The site on this bacterial toxin poses a mixed chemical problem. It is a largely helical surface, edged by a short strand, where aromatic and aliphatic side chains lie among charged ones. A nanobody has to cover the greasy parts without stranding the charges away from water. All structures and binding effects described here are computed, and none comes from a bench measurement.

Toxin sequence: MGTYRLSEEAKDDLIGIHQYGVRKHGEAQADAYFWQIIERLEVLGETPLLYQEVPEIREGYRRSVCGKHSIYYTLDGDDVEIMAILRSQDPTLRFGR

Starting nanobody: QVQLVESGGGLVQAGGSLRLSCAASGFTFSSANMGWYRQAPGKQRELVAAINKNGITIYADFVEGRFTISRGNAKNTVYLQMNSLSVEDTAVYYCATYLPTPAGESKIYWGQGTQVTVSS

The two are predicted to dock like this:
């Protein structure tokens, strides 16, 4: 059964989320949140169809909301590719104009 | 009882290498995500590297390709190979894991730490 991989952009997103969280909320909250996102990525790899498609964002993309962030991913055969992890209310969404 | 025991720390000269080990017990290691953190005196604890149950790794920017996290599921051990060490790497290094409690919430479990001291 499938697993997940992270695009380079998604790796940067995740590290940035943690670094920001350390500065704003402190180590404990940032660490817990980082691992909560990792747990969700595992769910996506195991059950990739659990969350809905978002073709209005980009064709072939799906979105899973985790905390204050949306995880955007695609299916690549049996595997999941995590494309971006963005704030759910960010007006400058990577995919928008 | 979750237990994480770090070893392999010590004094090393700049440019040198160390391999840290973290022996884990009290949970199903092969299903757990593992991480290494560090804390220098007077500084906040920071993530160094993480590895999930499937072997996917993430590294903090300051690692700059010098460290490698790995896991030996048969030995219930997570490793951190540290190369090209500099004085800025001097810190206590902690092994960590993130597991559900009996109540269902997840929390981070920490080892006691192992000291790494890099001398010039």
């Amino acid at each position: 059964m499938g697993t997940y991989r992270l695009s380079e952009e998604a790796k940067d997103d995740l590290i940035g989320i943690h670094q920001y969280g350390v500065r704003k909320h402190g180590e404990a909250q940032a660490d817990a949140y980082f691992w909560q996102i990792i747990e969700r990525l595992e769910v996506l790899g195991e059950t990739p169809l659990l969350y809905q498609e978002v073709p209005e964002i980009r064709e072939g993309y799906r979105r899973s909301v985790c905390g204050k962030h949306s995880i955007y991913y695609t299916l690549d055969g049996d595997d999941v590719e995590i494309m971006a992890i963005l704030r759910s209310q960010d007006p400058t969404l990577r995919f928008g104009r | 009882q979750v237990q994480l025991v770090e070893s392999g720390g010590g004094l090393v000269q700049a440019g040198g290498s160390l391999r840290l080990s973290c022996a884990a017990s009290g949970f199903t290691f092969s299903s757990a995500n593992m991480g290494w953190y560090r804390q220098a005196p007077g500084k906040q604890r920071e993530l160094v590297a993480a590895i999930n149950k499937n072997g996917i790794t993430i590294y903090a920017d300051f690692v700059e390709g010098r460290f490698t996290i790995s896991r030996g599921n048969a030995k219930n051990t997570v490793y951190l190979q540290m190369n090209s060490l500099s004085v800025e790497d001097t810190a206590v290094y902690y092994c960590a894991t993130y597991l559900p409690t009996p109540a269902g919430e997840s929390k981070i479990y920490w080892g006691q730490g192992t000291q790494v001291t890099v001398s010039s």

Numbering runs sequentially along each chain and follows no antibody scheme. At the start, nanobody Asn33, Tyr37, Ala50, Tyr98 and Ile108 surround toxin Trp35. CDR2 reaches toward toxin Tyr4 and Leu6, while framework Arg45 pairs with toxin Glu27 and Asp31. Each step is made on the parent, meaning the best design so far, and compared with it.

## Step 1: Position 35

Gly35→Leu in CDR1 is predicted to weaken binding greatly. The glycine only grazes toxin Trp35, and with leucine there is no reliable model of the complex. A likely reading is that the missing side chain leaves room for the toxin's indole ring. Glycine stays.

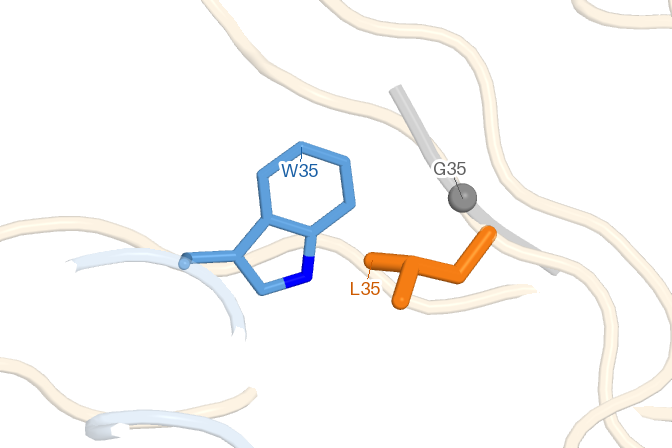
Gly35→Leu beside toxin Trp35, with the old side chain gray, the new one orange and the toxin's residues blue. Throughout, dashed lines are the polar contacts of just the one model drawn; the description keeps to bonds found in a majority of the models.

## Step 2: Positions 54, 98 and 106

With Asn54→Tyr in CDR2 and Tyr98→Arg and Ser106→Lys in CDR3, predicted affinity is lower. In the parent, Asn54 hydrogen-bonds to toxin Thr3, Tyr98 lies against toxin Trp35 and Glu39, and Ser106 just reaches that glutamate. The variant cannot be placed with confidence. Losing the hydrogen bond or the aromatic packing could be responsible, and all three swaps are dropped.

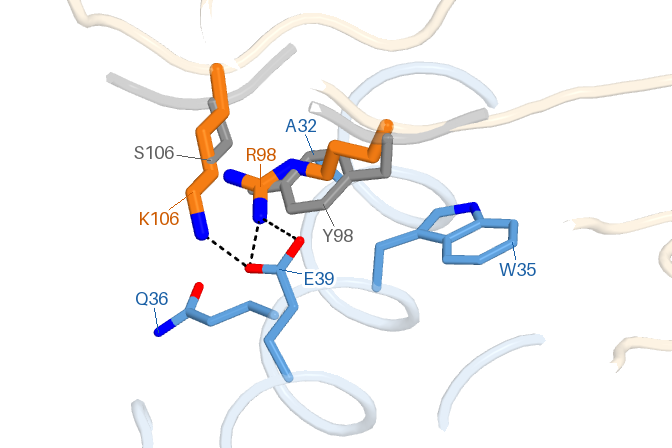
Tyr98→Arg and Ser106→Lys near toxin Ala32, Trp35, Gln36 and Glu39.

## Step 3: Positions 56, 58 and 106

The combination of Ile56→Thr, Ile58→Val and Ser106→Arg is strongly disfavored by the calculation. Ile56 and Ser106 make only marginal contacts, whereas Ile58 in CDR2 nestles against toxin Leu6, Leu14 and Ile15. Shortening it may loosen that hydrophobic cluster, but with three swaps and no dependable pose, this is a guess. The parent is kept.

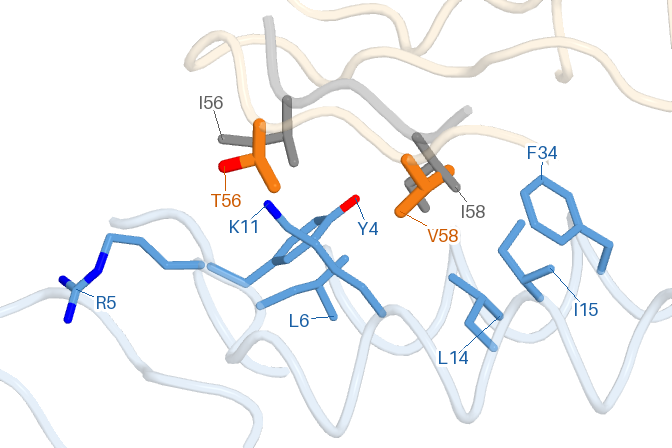
Ile58→Val and Ile56→Thr with toxin residues including Tyr4, Leu6, Leu14 and Ile15.

## Step 4: Valine at 108

Ile108→Val is predicted to diminish binding. This CDR3 isoleucine rests on toxin Asp31 and Trp35. Valine keeps the branching but is one carbon smaller, and the variant's placement is uncertain. The extra carbon probably helps fill the space beside the indole, and isoleucine remains.

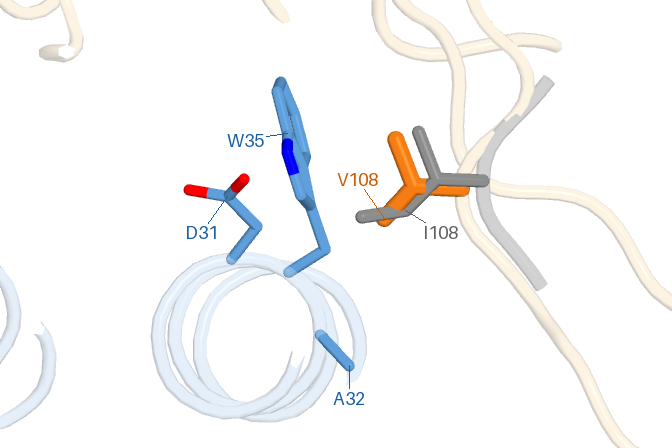
Ile108→Val next to toxin Asp31, Ala32 and Trp35.

## Step 5: Tyrosine at 108

Predicted binding is sharply reduced by Ile108→Tyr. No trustworthy pose emerges to show anything replacing the isoleucine's packing against toxin Asp31 and Trp35. Since a smaller and a larger residue both fare poorly, the space seems to have a narrow size tolerance. The swap is discarded.

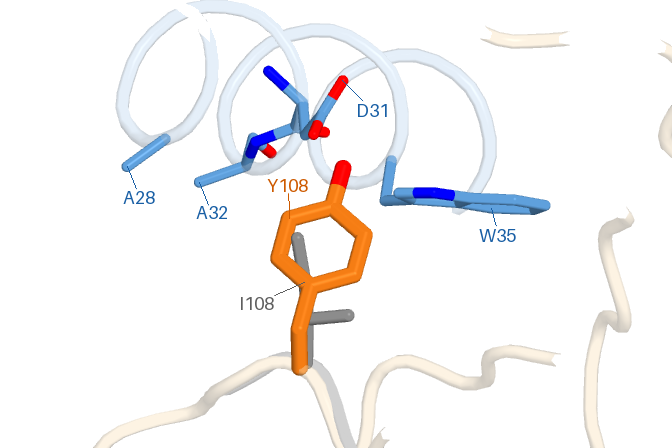
Ile108→Tyr laid onto the parent's pose, with toxin Ala28, Asp31, Ala32 and Trp35.

## Step 6: Position 50

Ala50→Tyr in CDR2 is predicted to strengthen binding greatly. Alanine touches toxin Phe34 and Trp35, and tyrosine keeps both contacts while extending to toxin Ile38. Covering more of this hydrophobic patch plausibly explains the gain. Elsewhere, framework Gln44 meets toxin Val22 and hydrogen-bonds to its backbone, the backbone of nanobody Thr57 bonds to toxin Lys11, and Ile58 loses toxin Leu14. This variant becomes the parent.

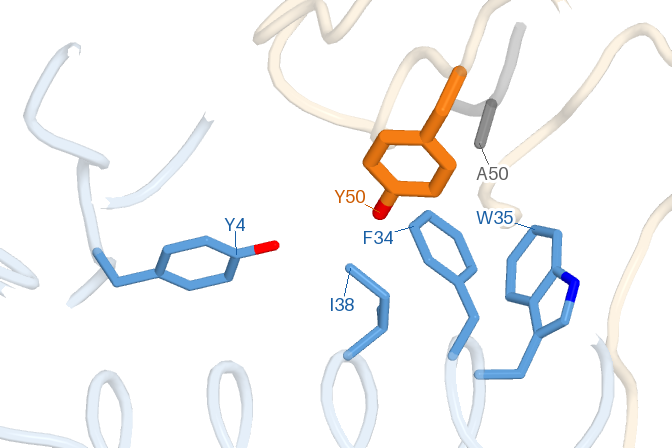
Ala50→Tyr among toxin Tyr4, Phe34, Trp35 and Ile38.

## Step 7: Positions 33 and 50

Pairing Asn33→His with Tyr50→Leu gives much lower predicted affinity. Asn33 in CDR1 leans on toxin Trp35 and hydrogen-bonds to toxin Glu42, while Tyr50 spans the hydrophobic patch. Histidine may miss the hydrogen-bond geometry, or leucine may cover the patch poorly. The modelled complex is too uncertain to tell, and neither swap is kept.

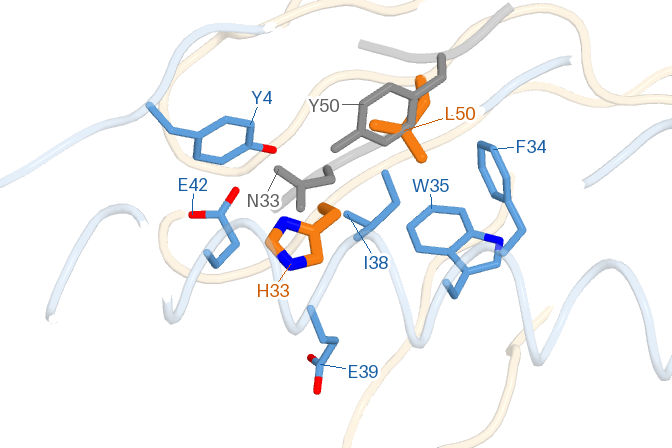
Tyr50→Leu and Asn33→His with toxin residues including Phe34, Trp35, Ile38 and Glu42.

## Step 8: Alanine at 52

Asn52→Ala is predicted to boost binding. The asparagine hydrogen-bonds to toxin Tyr4, which alanine hardly reaches. However, its CDR2 neighbors gain contacts: Asn54 bonds to that tyrosine's backbone and Ile56 packs against the residue. A polar group has to shed water to make an interface hydrogen bond, so this one may have been worth less than letting the loop settle. Ala52 is carried forward.

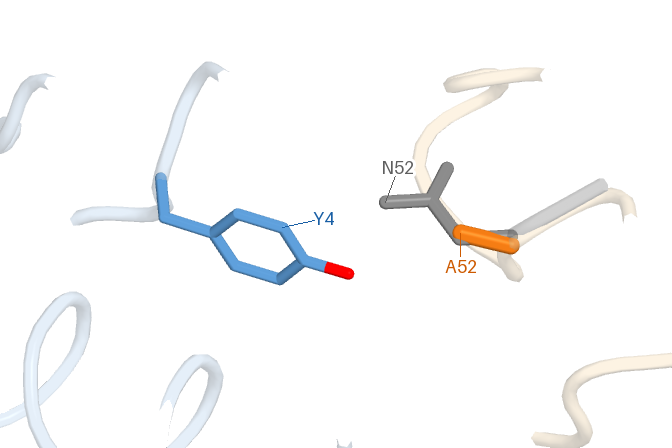
Asn52→Ala facing toxin Tyr4.

## Step 9: Leucine at 108

Ile108→Leu is disfavored by the calculation. Both isomers contact toxin Asp31 and Trp35, so the contacts do not explain the difference. Shape may matter here as well as volume, and the parent keeps its isoleucine.

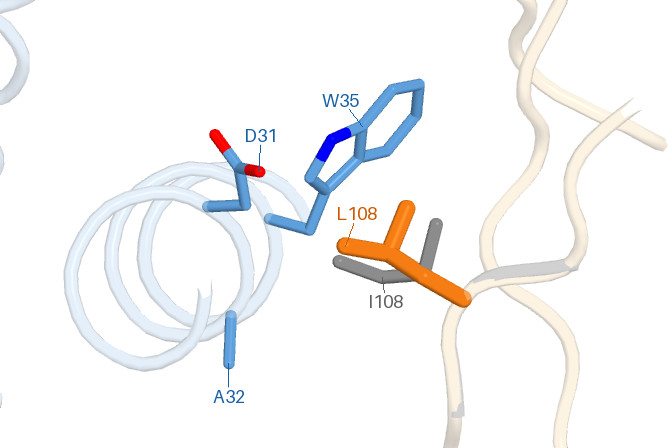
Ile108→Leu against toxin Asp31, Ala32 and Trp35.

## Step 10: Positions 50 and 56

Predicted binding is improved when Tyr50→Ala and Ile56→Glu are made together. Returning to alanine gives up toxin Ile38. Meanwhile, Glu56 keeps the isoleucine's contacts with toxin Tyr4 and Arg5, adds packing and a hydrogen bond to the backbone at toxin Leu6, and forms a salt bridge with toxin Lys11. Nanobody Lys53, Asn54 and Tyr98 also gain packing against toxin Glu42, Tyr4 and Ala32, respectively.

A closer fit along the strand may outweigh the lost ring, though neither swap is tested alone here. Both enter the parent.

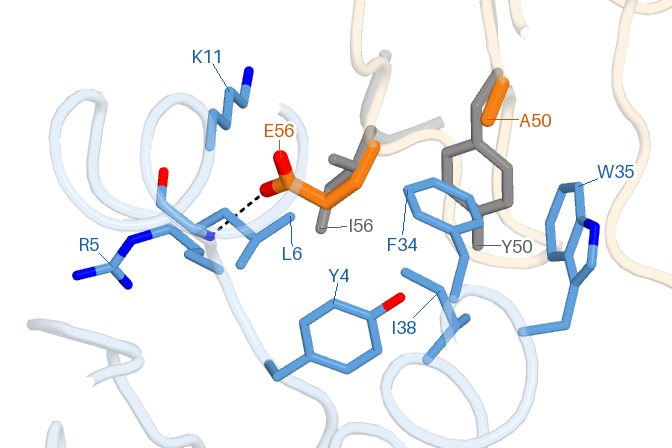
Ile56→Glu and Tyr50→Ala with toxin Tyr4, Arg5, Leu6, Lys11, Phe34, Trp35 and Ile38.

## Step 11: Positions 52, 98 and 106

With Ala52→Leu, Tyr98→Pro and Ser106→Arg, predicted affinity is higher. Leu52 bridges toxin Tyr4, Trp35 and Ile38, where alanine made almost no contact. Pro98 retains toxin Trp35 but gives up the tyrosine's contacts with toxin Ala32, Gln36 and Glu39. Arg106, much longer than serine, takes over those partners: it hydrogen-bonds to the Ala32 backbone, lies along Trp35 and Gln36, and forms a salt bridge with Glu39.

Framework Arg45 gains a salt bridge to toxin Asp31 and Gln44 a bond to the toxin's Val22 backbone, while losses include the bond from Asn54 to toxin Thr3. The two CDR3 swaps look complementary, but the credit belongs to the trio, which is carried forward.

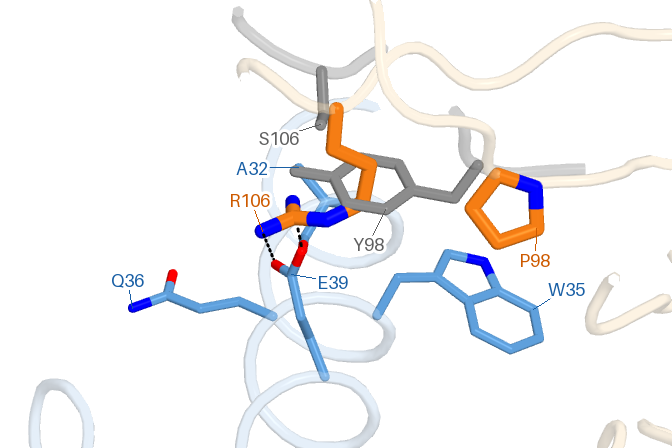
Tyr98→Pro and Ser106→Arg alongside toxin Ala32, Trp35, Gln36 and Glu39.

## Step 12: Positions 33, 54 and 58

Together, Asn33→Ile, Asn54→Leu and Ile58→Glu are predicted to weaken binding severely. Aliphatic side chains cannot reproduce the asparagines' hydrogen bonds to toxin Glu42 and the toxin's Tyr4 backbone. Glutamate puts a charge where Ile58 touches toxin Leu6, Lys11 and Ile15, a mostly greasy spot despite the lysine. These mismatches are inferred, since no credible pose is found. The parent stands.

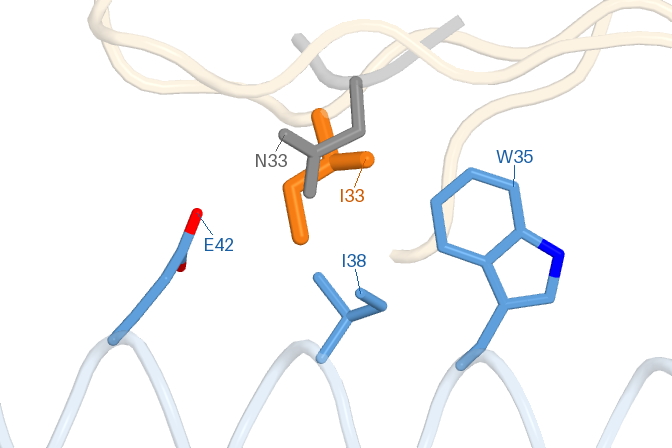
Asn33→Ile near toxin Trp35, Ile38 and Glu42.

## Step 13: Positions 33, 50 and 98

Asn33→Met, Ala50→Tyr and Pro98→Tyr leave predicted binding greatly reduced. Met33 touches toxin Trp35 and Ile38 but forfeits the hydrogen bond to toxin Glu42. Tyr50 adds packing and a hydrogen bond with toxin Trp35, and Tyr98 regains toxin Glu39. In the framework, Tyr37 gains a bond to toxin Asp31, but Arg45 loses its salt bridge there, and Gln44 loses its bond to toxin Val22 and its packing against toxin Glu27.

Tyr50 helped in step 6, so context seems to matter. With Leu52 present, three larger residues may crowd the indole and shift the framework. None is adopted.

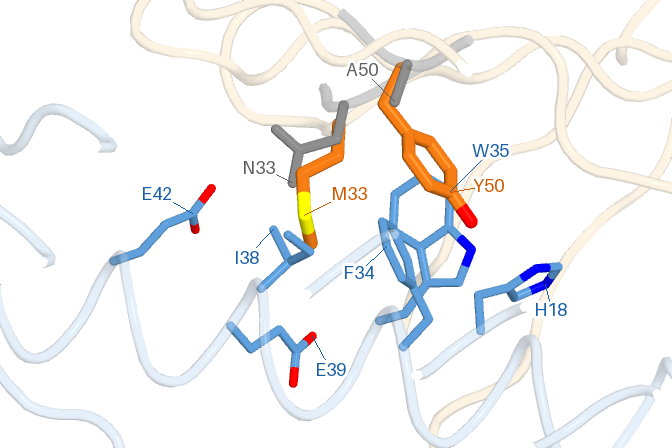
Asn33→Met and Ala50→Tyr with toxin residues including Phe34, Trp35, Ile38 and Glu42.

## Step 14: Positions 54, 58 and 98

The set Asn54→Ile, Ile58→Gln and Pro98→Leu is heavily disfavored by the calculation. It removes the side chain that bonds to the toxin's Tyr4 backbone, puts a polar group by toxin Leu6 and Ile15, and changes the contact with toxin Trp35. The binding geometry is unresolved. The resemblance to step 12 casts suspicion on positions 54 and 58 without isolating either, and the parent is retained.

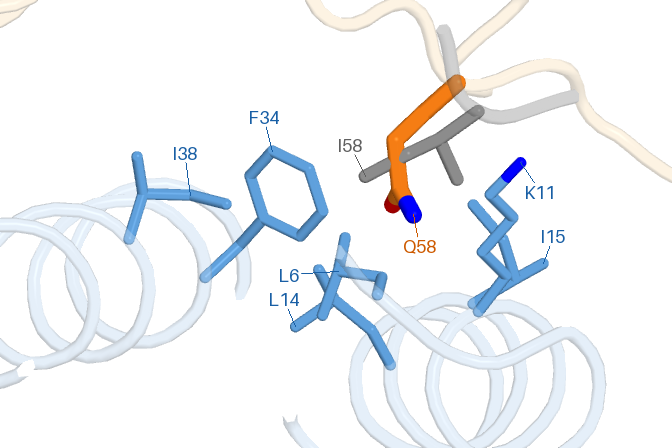
Ile58→Gln with toxin residues including Leu6, Lys11, Leu14 and Ile15.

## Step 15: Tyrosine at 52

Leu52→Tyr is predicted to diminish binding markedly. Tyrosine meets the same toxin residues as leucine: Tyr4, Trp35 and Ile38. Although Ile58 gains toxin Leu14, both it and Glu56 lose their packing against toxin Leu6. Gln44 loses its bond to toxin Val22, and framework Asp61 comes close to the like-charged toxin Asp12. The larger ring appears to push the interface out of register, and Leu52 stays.

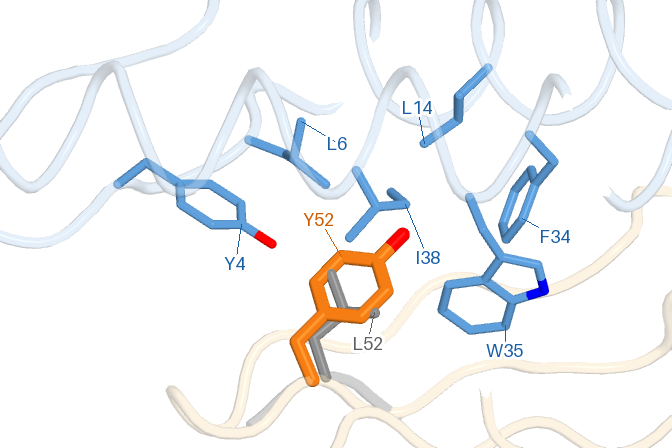
Leu52→Tyr amid toxin Tyr4, Leu6, Leu14, Phe34, Trp35 and Ile38.

## Step 16: Position 56

After Glu56→Thr, predicted binding is essentially unchanged. Threonine only brushes toxin Leu6 and Lys11, giving up the hydrogen bond and salt bridge to them. Those interactions may do little more than repay the cost of desolvating a carboxylate, which cautions against crediting step 10 to the salt bridge. The parent keeps Glu56.

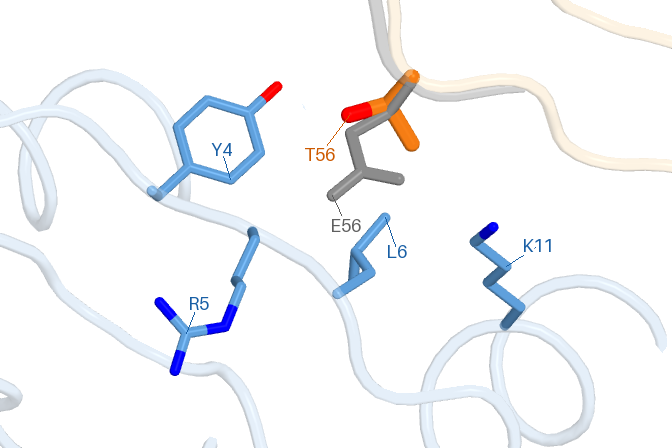
Glu56→Thr beside toxin Tyr4, Arg5, Leu6 and Lys11.

## Step 17: Position 106

Predicted affinity is about the same with Arg106→Lys. Lysine preserves the salt bridge to toxin Glu39 but lacks arginine's contacts with toxin Ala32, Trp35 and Gln36. This suggests that a long, positive side chain suffices in this parent. Arg106 is retained.

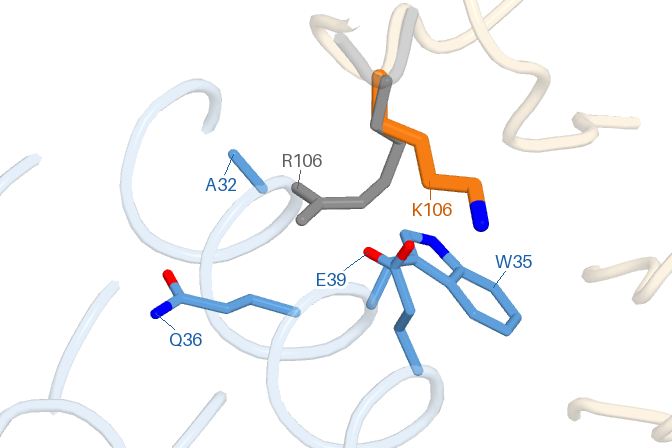
Arg106→Lys by toxin Ala32, Trp35, Gln36 and Glu39.

## Step 18: Position 57

Thr57→Tyr is neither clearly favored nor disfavored by the calculation. Either residue hydrogen-bonds to toxin Lys11 through the CDR2 backbone, which probably explains why the side chain matters so little. Threonine remains.

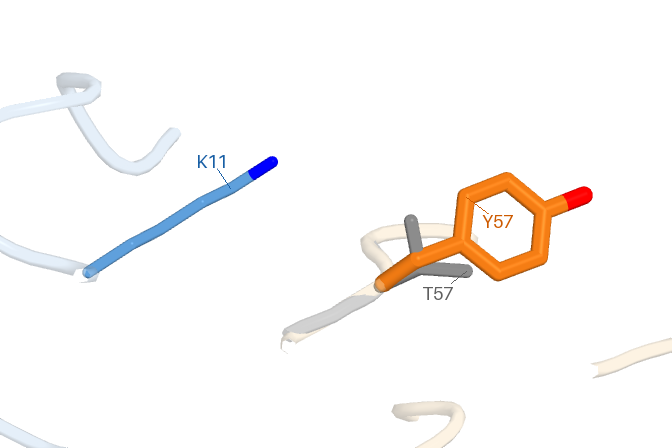
Thr57→Tyr next to toxin Lys11.

## What the toxin wants from a binder

The best design overall comes from step 11, and its predicted affinity is far higher than that of the starting nanobody. It has a confidently modelled interface and carries Asn52→Leu, Ile56→Glu, Tyr98→Pro and Ser106→Arg.

Final nanobody: QVQLVESGGGLVQAGGSLRLSCAASGFTFSSANMGWYRQAPGKQRELVAAILKNGETIYADFVEGRFTISRGNAKNTVYLQMNSLSVEDTAVYYCATPLPTPAGERKIYWGQGTQVTVSS

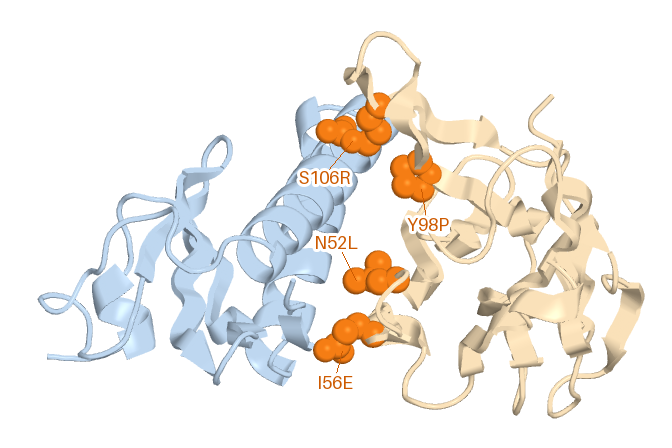
The final complex, with the toxin pale blue, the nanobody pale orange and the side chains that differ from the start as orange spheres.

The predictions favor a closely fitted enclosure around toxin Trp35. On the nanobody, that means glycine at 35, isoleucine at 108, and leucine at 52 in combination with Pro98 and a long cation at 106 that reaches toxin Glu39. Ala50 and framework Leu47 cover toxin Phe34, and Ile58 supplies a hydrophobic contact with toxin Leu6 and Ile15.

Around that core, the favored design keeps short polar side chains at 33 and 54 for toxin Glu42 and the toxin's Tyr4 backbone. Framework Tyr37, Gln44 and Arg45 make polar contacts with toxin Trp35, Val22 and Asp31, respectively. Positions 56 and 57 look more forgiving, accepting threonine and tyrosine.

The calculations argue against leucine at 35, tyrosine in place of Leu52, and resizing or reshaping Ile108. Less certainly, because those swaps come in groups, they disfavor making 58 polar or replacing Asn33 and Asn54 with hydrophobic residues. An aromatic at 50 is favored in the starting nanobody, but piling up large residues around the same tryptophan is predicted to weaken binding.